# Variants of a minibinder against a MobV family relaxase

Target, a MobV family relaxase from Bacilli (possibly a single domain): MSFVVARMQKLKADNLVGLGNHDQRKTSNHSNQDIDVSRSHLNYDLVAGRTQNFKTDIQNYIDNRKASQRAVRKDAVLANEWVITSDKGFFEQLDERQTRAYFETAKQYFADNFGGENIRYAIVHLDESTPHMHMGIVPFDNENKLSAKRVFNREALQKVQDELPEFLQAKSPR

Starting 65-residue binder: SRARLRRVEQRMKEMVGEMFGVSADSFDVQSAKHVPRNSYKRMFENEIDGIEFTYWVIVEVPDNV

In silico complex, binder last:
Amino acid sequence: MSFVVARMQKLKADNLVGLGNHDQRKTSNHSNQDIDVSRSHLNYDLVAGRTQNFKTDIQNYIDNRKASQRAVRKDAVLANEWVITSDKGFFEQLDERQTRAYFETAKQYFADNFGGENIRYAIVHLDESTPHMHMGIVPFDNENKLSAKRVFNREALQKVQDELPEFLQAKSPR
Amino acid sequence: SRARLRRVEQRMKEMVGEMFGVSADSFDVQSAKHVPRNSYKRMFENEIDGIEFTYWVIVEVPDNV
Repeated sequence: MSFVVARMQKLKADNLVGLGNHDQRKTSNHSNQDIDVSRSHLNYDLVAGRTQNFKTDIQNYIDNRKASQRAVRKDAVLANEWVITSDKGFFEQLDERQTRAYFETAKQYFADNFGGENIRYAIVHLDESTPHMHMGIVPFDNENKLSAKRVFNREALQKVQDELPEFLQAKSPR
Repeated sequence: SRARLRRVEQRMKEMVGEMFGVSADSFDVQSAKHVPRNSYKRMFENEIDGIEFTYWVIVEVPDNV
């Protein structure tokens, strides 16, 4: 049996620091005991050049790009984190270059549909049992209004379900 | 058959639950598709500690395994 899975969750300011520390392996006291810390150096971010933590980068990006002059609400969804993965057997057939190409292809799908600049991190974890990518997307609509509800509505989510697997197959490693 | 569809869906819940460290019973099924050649698509939702999660799962079941 083989599968493709994507998960989405909404992120508010309160979750971004801890999630950023976990996704970047910045702390040594991870609660997930499946992490093989000797492999954490293999992890990489497909979004290069970030010098600030996830929260600061995302808040600055939003403040510089939002159409509204009002301050962002304290309880606003600032990003949606997507986790993209497949079964372990699928990745076992891939070398390092092919694995990277798989996650770059998934990132490109979301860039095409939700705005490439809105993707603020895309961290590939190779230090757990199955490769996966955590990708944070600021939910700006076409007018740069922040709304996870409108950007990742049910129709958009069903479109991802229908199109992402085919996009990965068409663009994925041999 | 409905029995096969229920077994595949339960297996999908178990696989996703194991992957993300949540109970297979926590999922609410929001959409279900069967495509040719034993391919199954589901959209699951759950809420863990007040955080809403949405999952998209496609599986391909081998014909003779």

The site comprised the target's N-terminal Met1 and adjoining strand (Ser2 to Lys10), strand residues Trp82, Val83 and Thr85, and a helical surface running from Arg154 to Pro165. The binder's third strand paired with the target's N-terminal strand, flanked by the binder's helix and second strand. All structures and binding outcomes here were computed, and none was measured.

Edits refer to binder positions. Each mutant was compared with the parent sequence, meaning the best design up to that point.

1. p.Ile51Tyr + p.Tyr55Glu changed two third-strand residues that lay against target Gln9 and Arg7, respectively. The pair was predicted to diminish binding greatly. The mutant could not be placed reliably on the target. Losing the aromatic ring beside Arg7 may have mattered, but neither edit was tested alone.

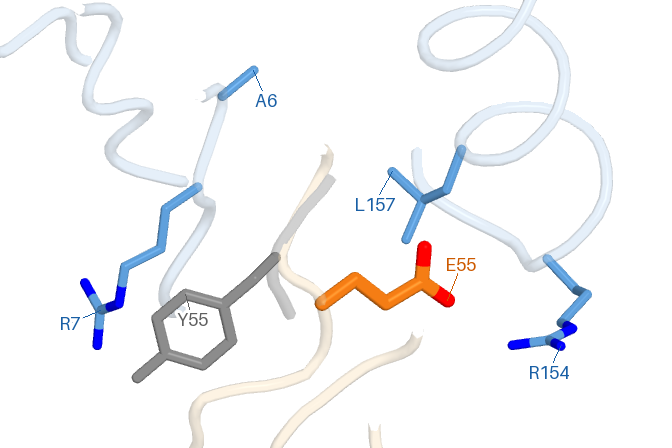
Binder edit p.Tyr55Glu near target Arg7, with the old side chain gray, the new one orange and target residues blue. In every panel, a dashed line is a polar contact in that particular model; the text goes by what most predictions agree on, which may be fewer bonds.

2. p.Glu52Arg reversed the charge of a third-strand residue that only grazed target Met8, Gln9 and Lys10. Predicted binding was essentially unchanged. Arg52 brushed Met8 and Gln9, suggesting a position too peripheral for its charge to matter much.

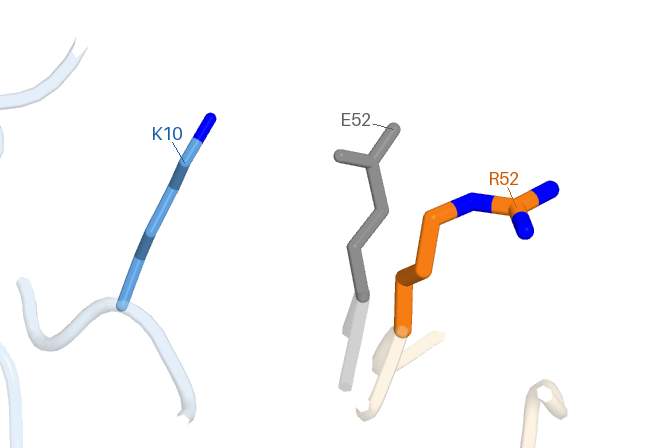
p.Glu52Arg beside target Lys10.

3. p.Met43Arg + p.Trp56Leu altered the second and third strands. Met43 had skimmed target Gln161, while Trp56 had contacted target Ala6, Met8, Trp82, Leu157 and Gln161 and hydrogen-bonded to the backbones of Ala6 and Leu157. A large predicted loss followed. With no dependable model of the complex, contacts could not show which edit was responsible.

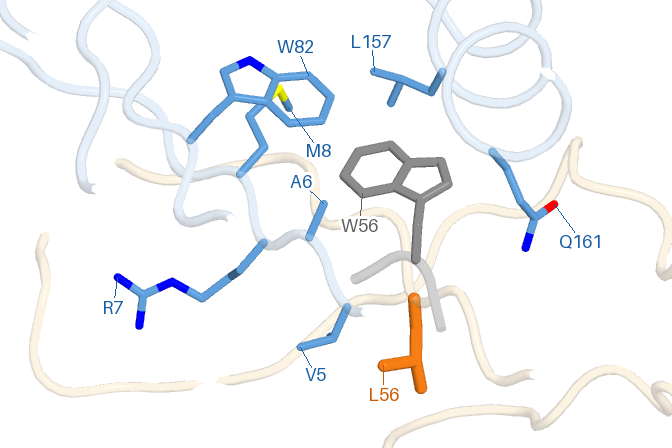
p.Trp56Leu overlaid on the parent's pose, near target Trp82, Leu157 and Gln161.

4. p.Met15Tyr + p.Trp56Val replaced a helix residue resting on target Met1 and Phe3, along with the same tryptophan in its pocket between target strands and helix. This mutant was expected to be a much weaker binder. No convincing bound arrangement emerged. Valine may have been too short for the pocket, or tyrosine too bulky beside Phe3.

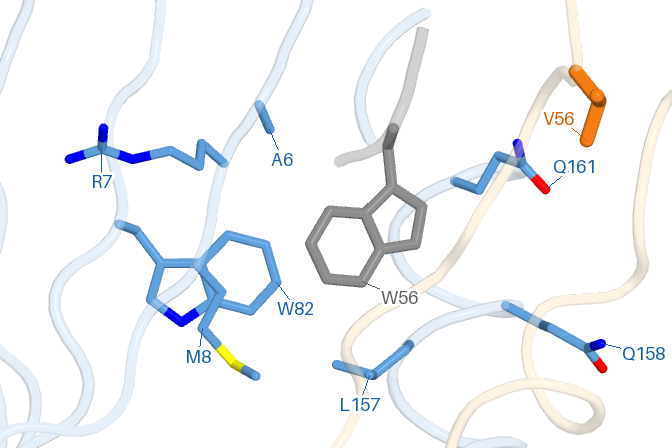
p.Trp56Val overlaid on the parent's pose, near target Met8, Trp82 and Leu157.

5. p.Phe53Val removed a third-strand ring lying against target Arg7 and Gln9. The edit was predicted to diminish binding. Val53 touched the same residues, but probably covered their long side chains less fully than a flat ring did.

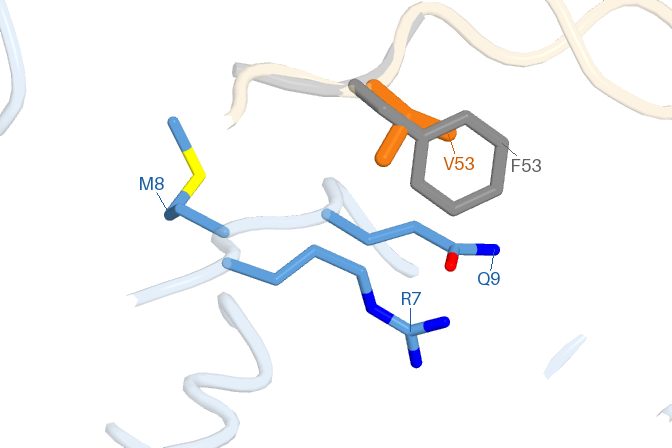
p.Phe53Val with target Arg7, Met8 and Gln9.

6. p.Trp56Leu, now alone, changed the residue lodged among target Ala6, Met8, Trp82, Leu157 and Gln161. It was predicted to boost binding greatly, and this mutant became the parent sequence. Leu56 kept the backbone pairing with Ala6, gave up the Met8 contact and Leu157 hydrogen bond, and reached target Val160. Binder Val16 and Val57 also met target Phe3. Leucine apparently fitted the largely hydrophobic pocket better. By comparison, Arg43 was the likely liability in mutant 3, perhaps through repulsion from target Arg154.

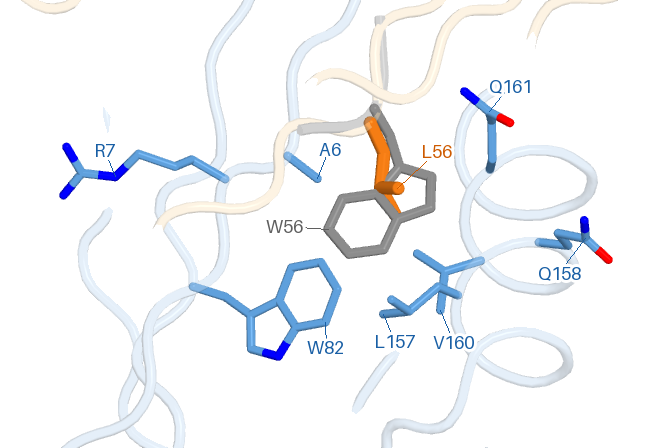
p.Trp56Leu among target Ala6, Trp82, Leu157, Val160 and Gln161.

7. p.Met43Gln + p.Leu56Trp replaced a methionine loosely touching target Arg154, Leu157, Gln158 and Gln161, and returned tryptophan to the pocket where leucine reached target Val160. The result was a large predicted loss. Trp56 regained target Met8 but missed Val160, and Gln43 only brushed Gln161. Binder Lys33 also lost its salt bridge to target Asp162. Undoing the previous edit could have explained the loss, leaving the effect of Gln43 uncertain.

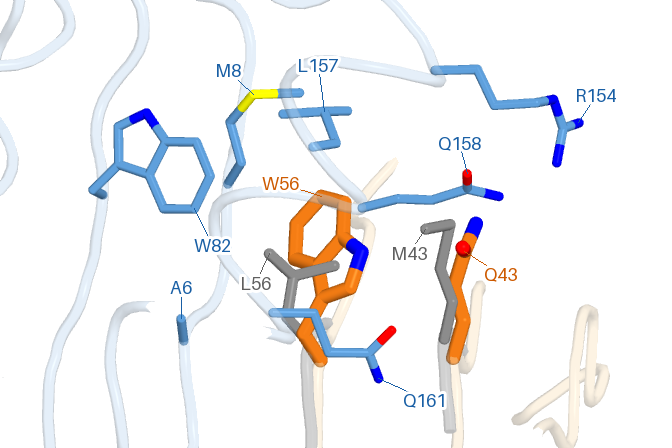
p.Met43Gln + p.Leu56Trp with target Trp82, Arg154, Leu157 and Gln161.

8. p.Gln30Ala + p.Arg42Phe changed first- and second-strand residues whose backbones hydrogen-bonded to target Arg154 and Gln161, respectively. Together they gave a large predicted gain, and both joined Leu56 in the parent sequence. Both hydrogen bonds persisted. Binder Met43 settled against target Arg154 and binder Met12 against target Met1, while the Lys33 salt bridge and the contacts of binder Val16 and Val57 with target Phe3 disappeared. These shifts did not clearly explain the gain. The binder's sheet may have sat more favorably, but neither edit could be credited separately.

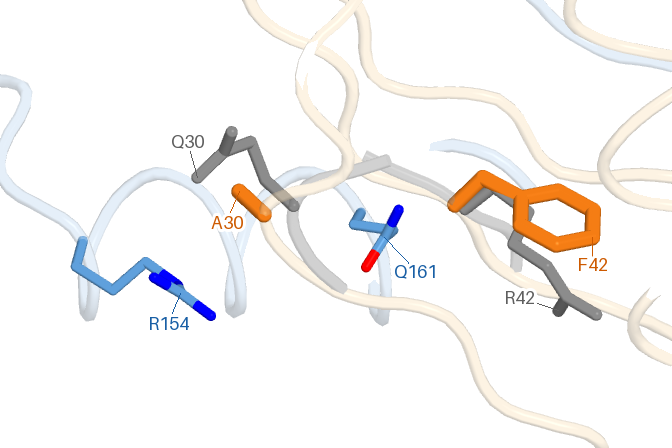
p.Gln30Ala + p.Arg42Phe with target Arg154 and Gln161.

9. p.Phe20Tyr + p.Phe42Ala altered the helix residue covering target Val5, Arg7 and Val83, and the strand residue bonded through its backbone to target Gln161. A much weaker binder was expected. Tyr20 kept its contacts and added a hydrogen bond to the Val83 backbone, while Ala42 retained its own bond. Burying a hydroxyl may have cost more than the new bond repaid, or alanine may have supported the strand poorly.

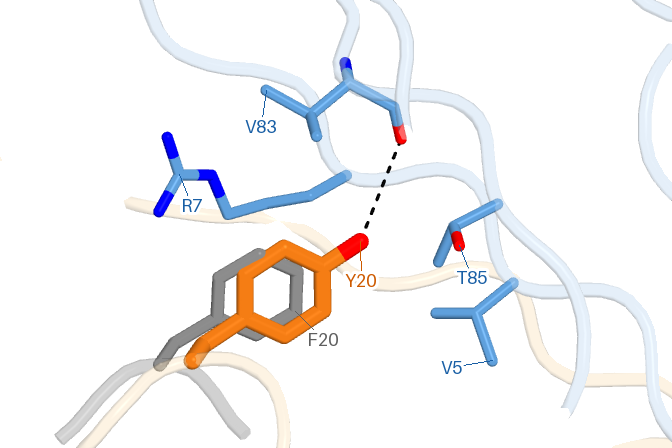
p.Phe20Tyr with target Val5, Arg7, Val83 and Thr85.

10. p.Thr54Val swapped a hydroxyl for a methyl where the binder's backbone paired with target Met8. Predicted binding stayed about level, so Thr54 was retained. Val54 preserved the pairing and added side-chain contacts with target Met8 and Leu157, which seemingly contributed little.

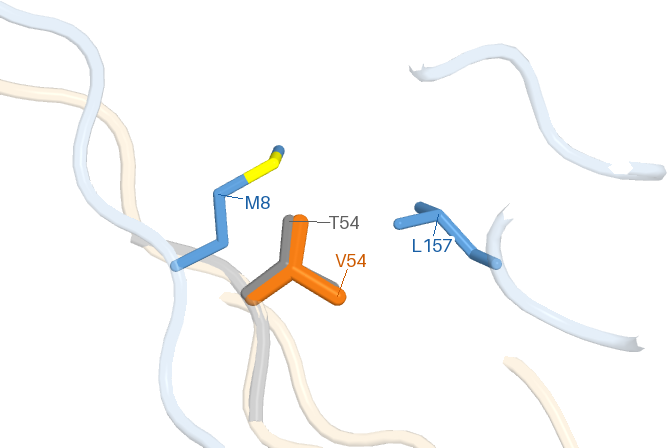
p.Thr54Val beside target Met8 and Leu157.

11. p.Ala30Asp put an acid where the binder's backbone had hydrogen-bonded to target Arg154. No appreciable change in binding was predicted. Asp30 formed a salt bridge with Arg154 instead, but binder Met43 lost its contact with that arginine, so the effects may have cancelled.

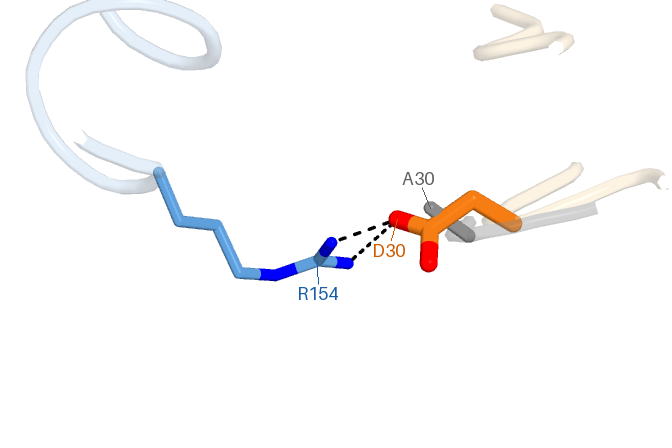
p.Ala30Asp beside target Arg154.

12. p.Met15Gly removed a helix side chain that leaned on target Phe3. The mutant was expected to bind about as well as the parent sequence. Gly15 made no lasting contact, but binder Met12 shifted from target Met1 to Phe3, possibly compensating.

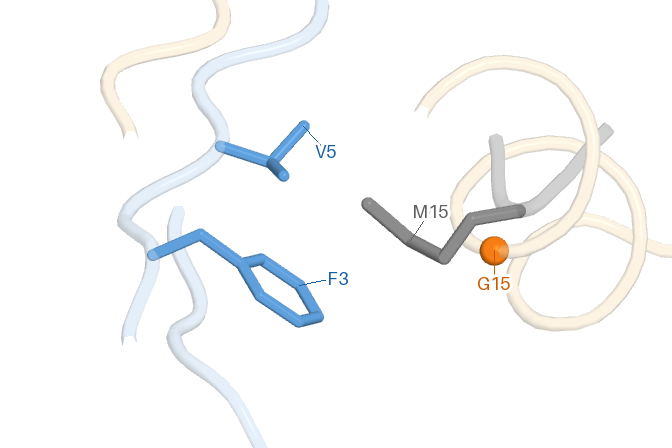
p.Met15Gly near target Phe3 and Val5.

13. p.Thr54Ile placed a larger hydrophobic residue at the position paired with target Met8. The predicted effect was negligible. Ile54 kept the backbone bond and reached target Leu157. As with valine, strand pairing seemed to matter more here than extra nonpolar surface.

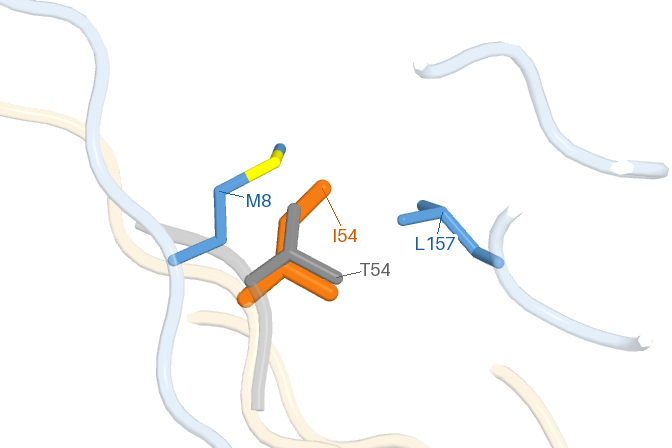
p.Thr54Ile beside target Met8 and Leu157.

14. p.Glu52Asp shortened an acid that, in this parent sequence, formed a salt bridge with target Lys10. Predicted binding hardly moved. Asp52 lost the bridge and only skimmed the target strand, suggesting that this ion pair at the rim was worth little.

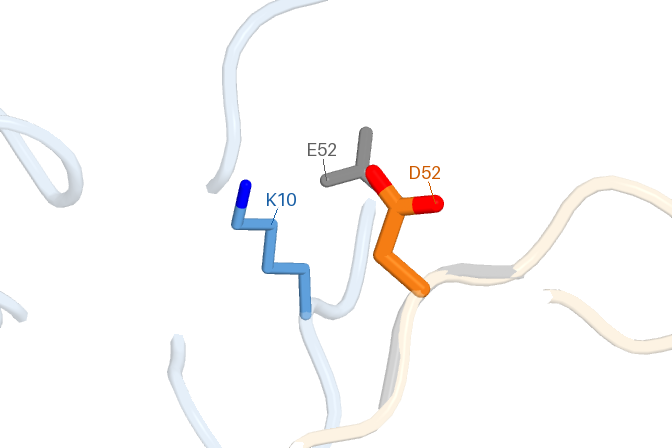
p.Glu52Asp beside target Lys10.

15. p.Glu60Met removed a charge at the end of the third strand, where the backbone paired with target Ser2. The edit was predicted to be neutral. Met60 maintained the pairing, consistent with an interaction that needed no particular side chain.

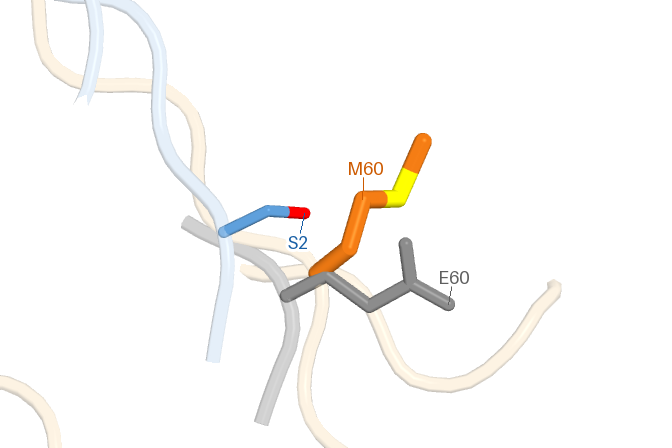
p.Glu60Met beside target Ser2.

16. p.Pro62Tyr changed a loop residue in glancing contact with target Met1. Neither a clear gain nor a clear loss was predicted. Tyr62 lay against target Met1 and Ser2 and hydrogen-bonded to the latter, while binder Met19 lost touch with target Val5. Contacts with a probably mobile chain end may have offered little.

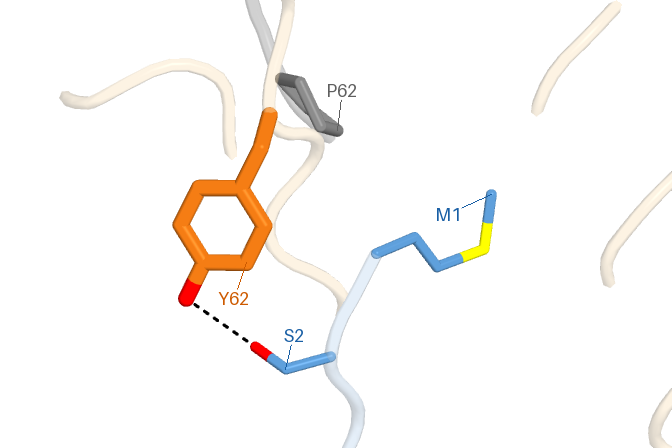
p.Pro62Tyr with target Met1 and Ser2.

17. p.Glu52Val + p.Glu60Ser replaced the acid bridging to target Lys10 and the one paired with target Ser2. Binding was expected to remain similar. Val52 gave up the salt bridge and Ser60 kept the backbone bond, again suggesting that neither charge was needed.

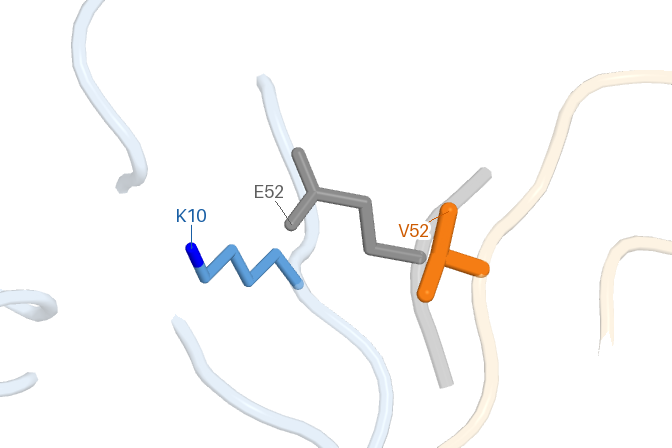
p.Glu52Val beside target Lys10.

18. p.Ile58Asn + p.Val65Phe changed a strand residue that paired with target Val4 and touched target Gln161 and Pro165, plus a terminal residue without stable contacts. Predicted binding was about the same. Asn58 kept those contacts, and both it and binder Val57 gained hydrogen bonds to Gln161, perhaps offsetting the lost hydrophobic surface. Phe65 remained unengaged.

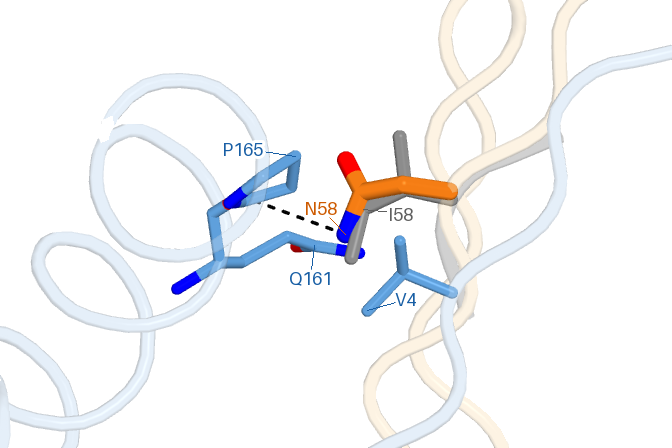
p.Ile58Asn with target Val4, Gln161 and Pro165.

19. p.Thr54Val + p.Leu56Phe altered the residue paired with target Met8 and the leucine nestled among target Trp82, Leu157, Val160 and Gln161. The combination was predicted to diminish binding. Both backbone bonds survived, but Phe56 leaned on target Ala6 and missed Val160, and binder Ile51 left target Gln9. Since Val54 alone had been neutral, phenylalanine was the likelier cause, its ring apparently fitting less well than leucine, as tryptophan's had.

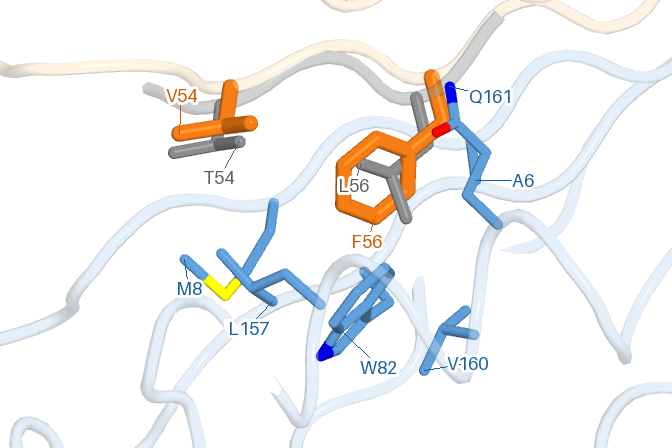
p.Thr54Val + p.Leu56Phe with target Met8, Trp82, Leu157 and Val160.

The best design overall was mutant 8, carrying p.Gln30Ala + p.Arg42Phe + p.Trp56Leu. Its interface was modelled with confidence, and it was expected to be a much stronger binder than the starting design.

Final sequence: SRARLRRVEQRMKEMVGEMFGVSADSFDVASAKHVPRNSYKFMFENEIDGIEFTYLVIVEVPDNV

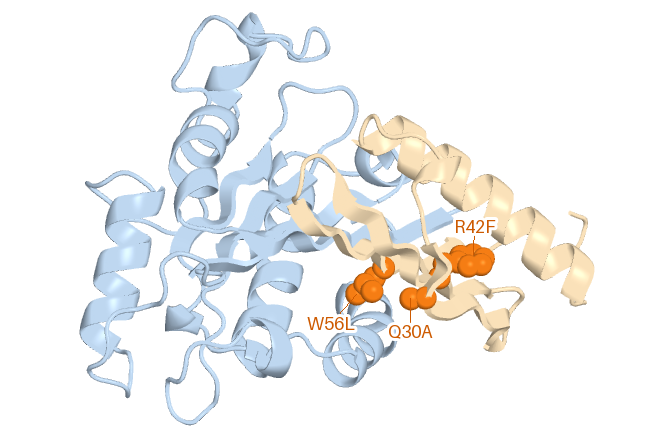
The final complex, with the target pale blue, the binder pale orange and side chains differing from the start as orange spheres.

For this target, the predictions favored a binder strand paired through positions 54, 56, 58 and 60 with the backbones of target Met8, Ala6, Val4 and Ser2. The clearest side-chain preference was at binder position 56, where leucine reached target Val160 and the aromatic residues did not. At binder position 53, phenylalanine was preferred to valine over target Arg7 and Gln9. The favored design also had Tyr55 against target Arg7, Met19 and Phe20 on the hydrophobic patch around target Val5, and Met43 against the target helix. Binder Ala30 and Phe42, favored as a pair, held that helix through backbone hydrogen bonds.

The predictions argued against aromatic bulk at binder position 56, a small side chain at 53 and arginine at 43. They also disfavored Tyr51 with Glu55, Tyr15 with Val56, and Tyr20 with Ala42, each tested only as a pair. Binder positions 52, 54, 58, 60, 62 and 65 tolerated substitution, and extra salt bridges or contacts at the rim brought no clear predicted gain.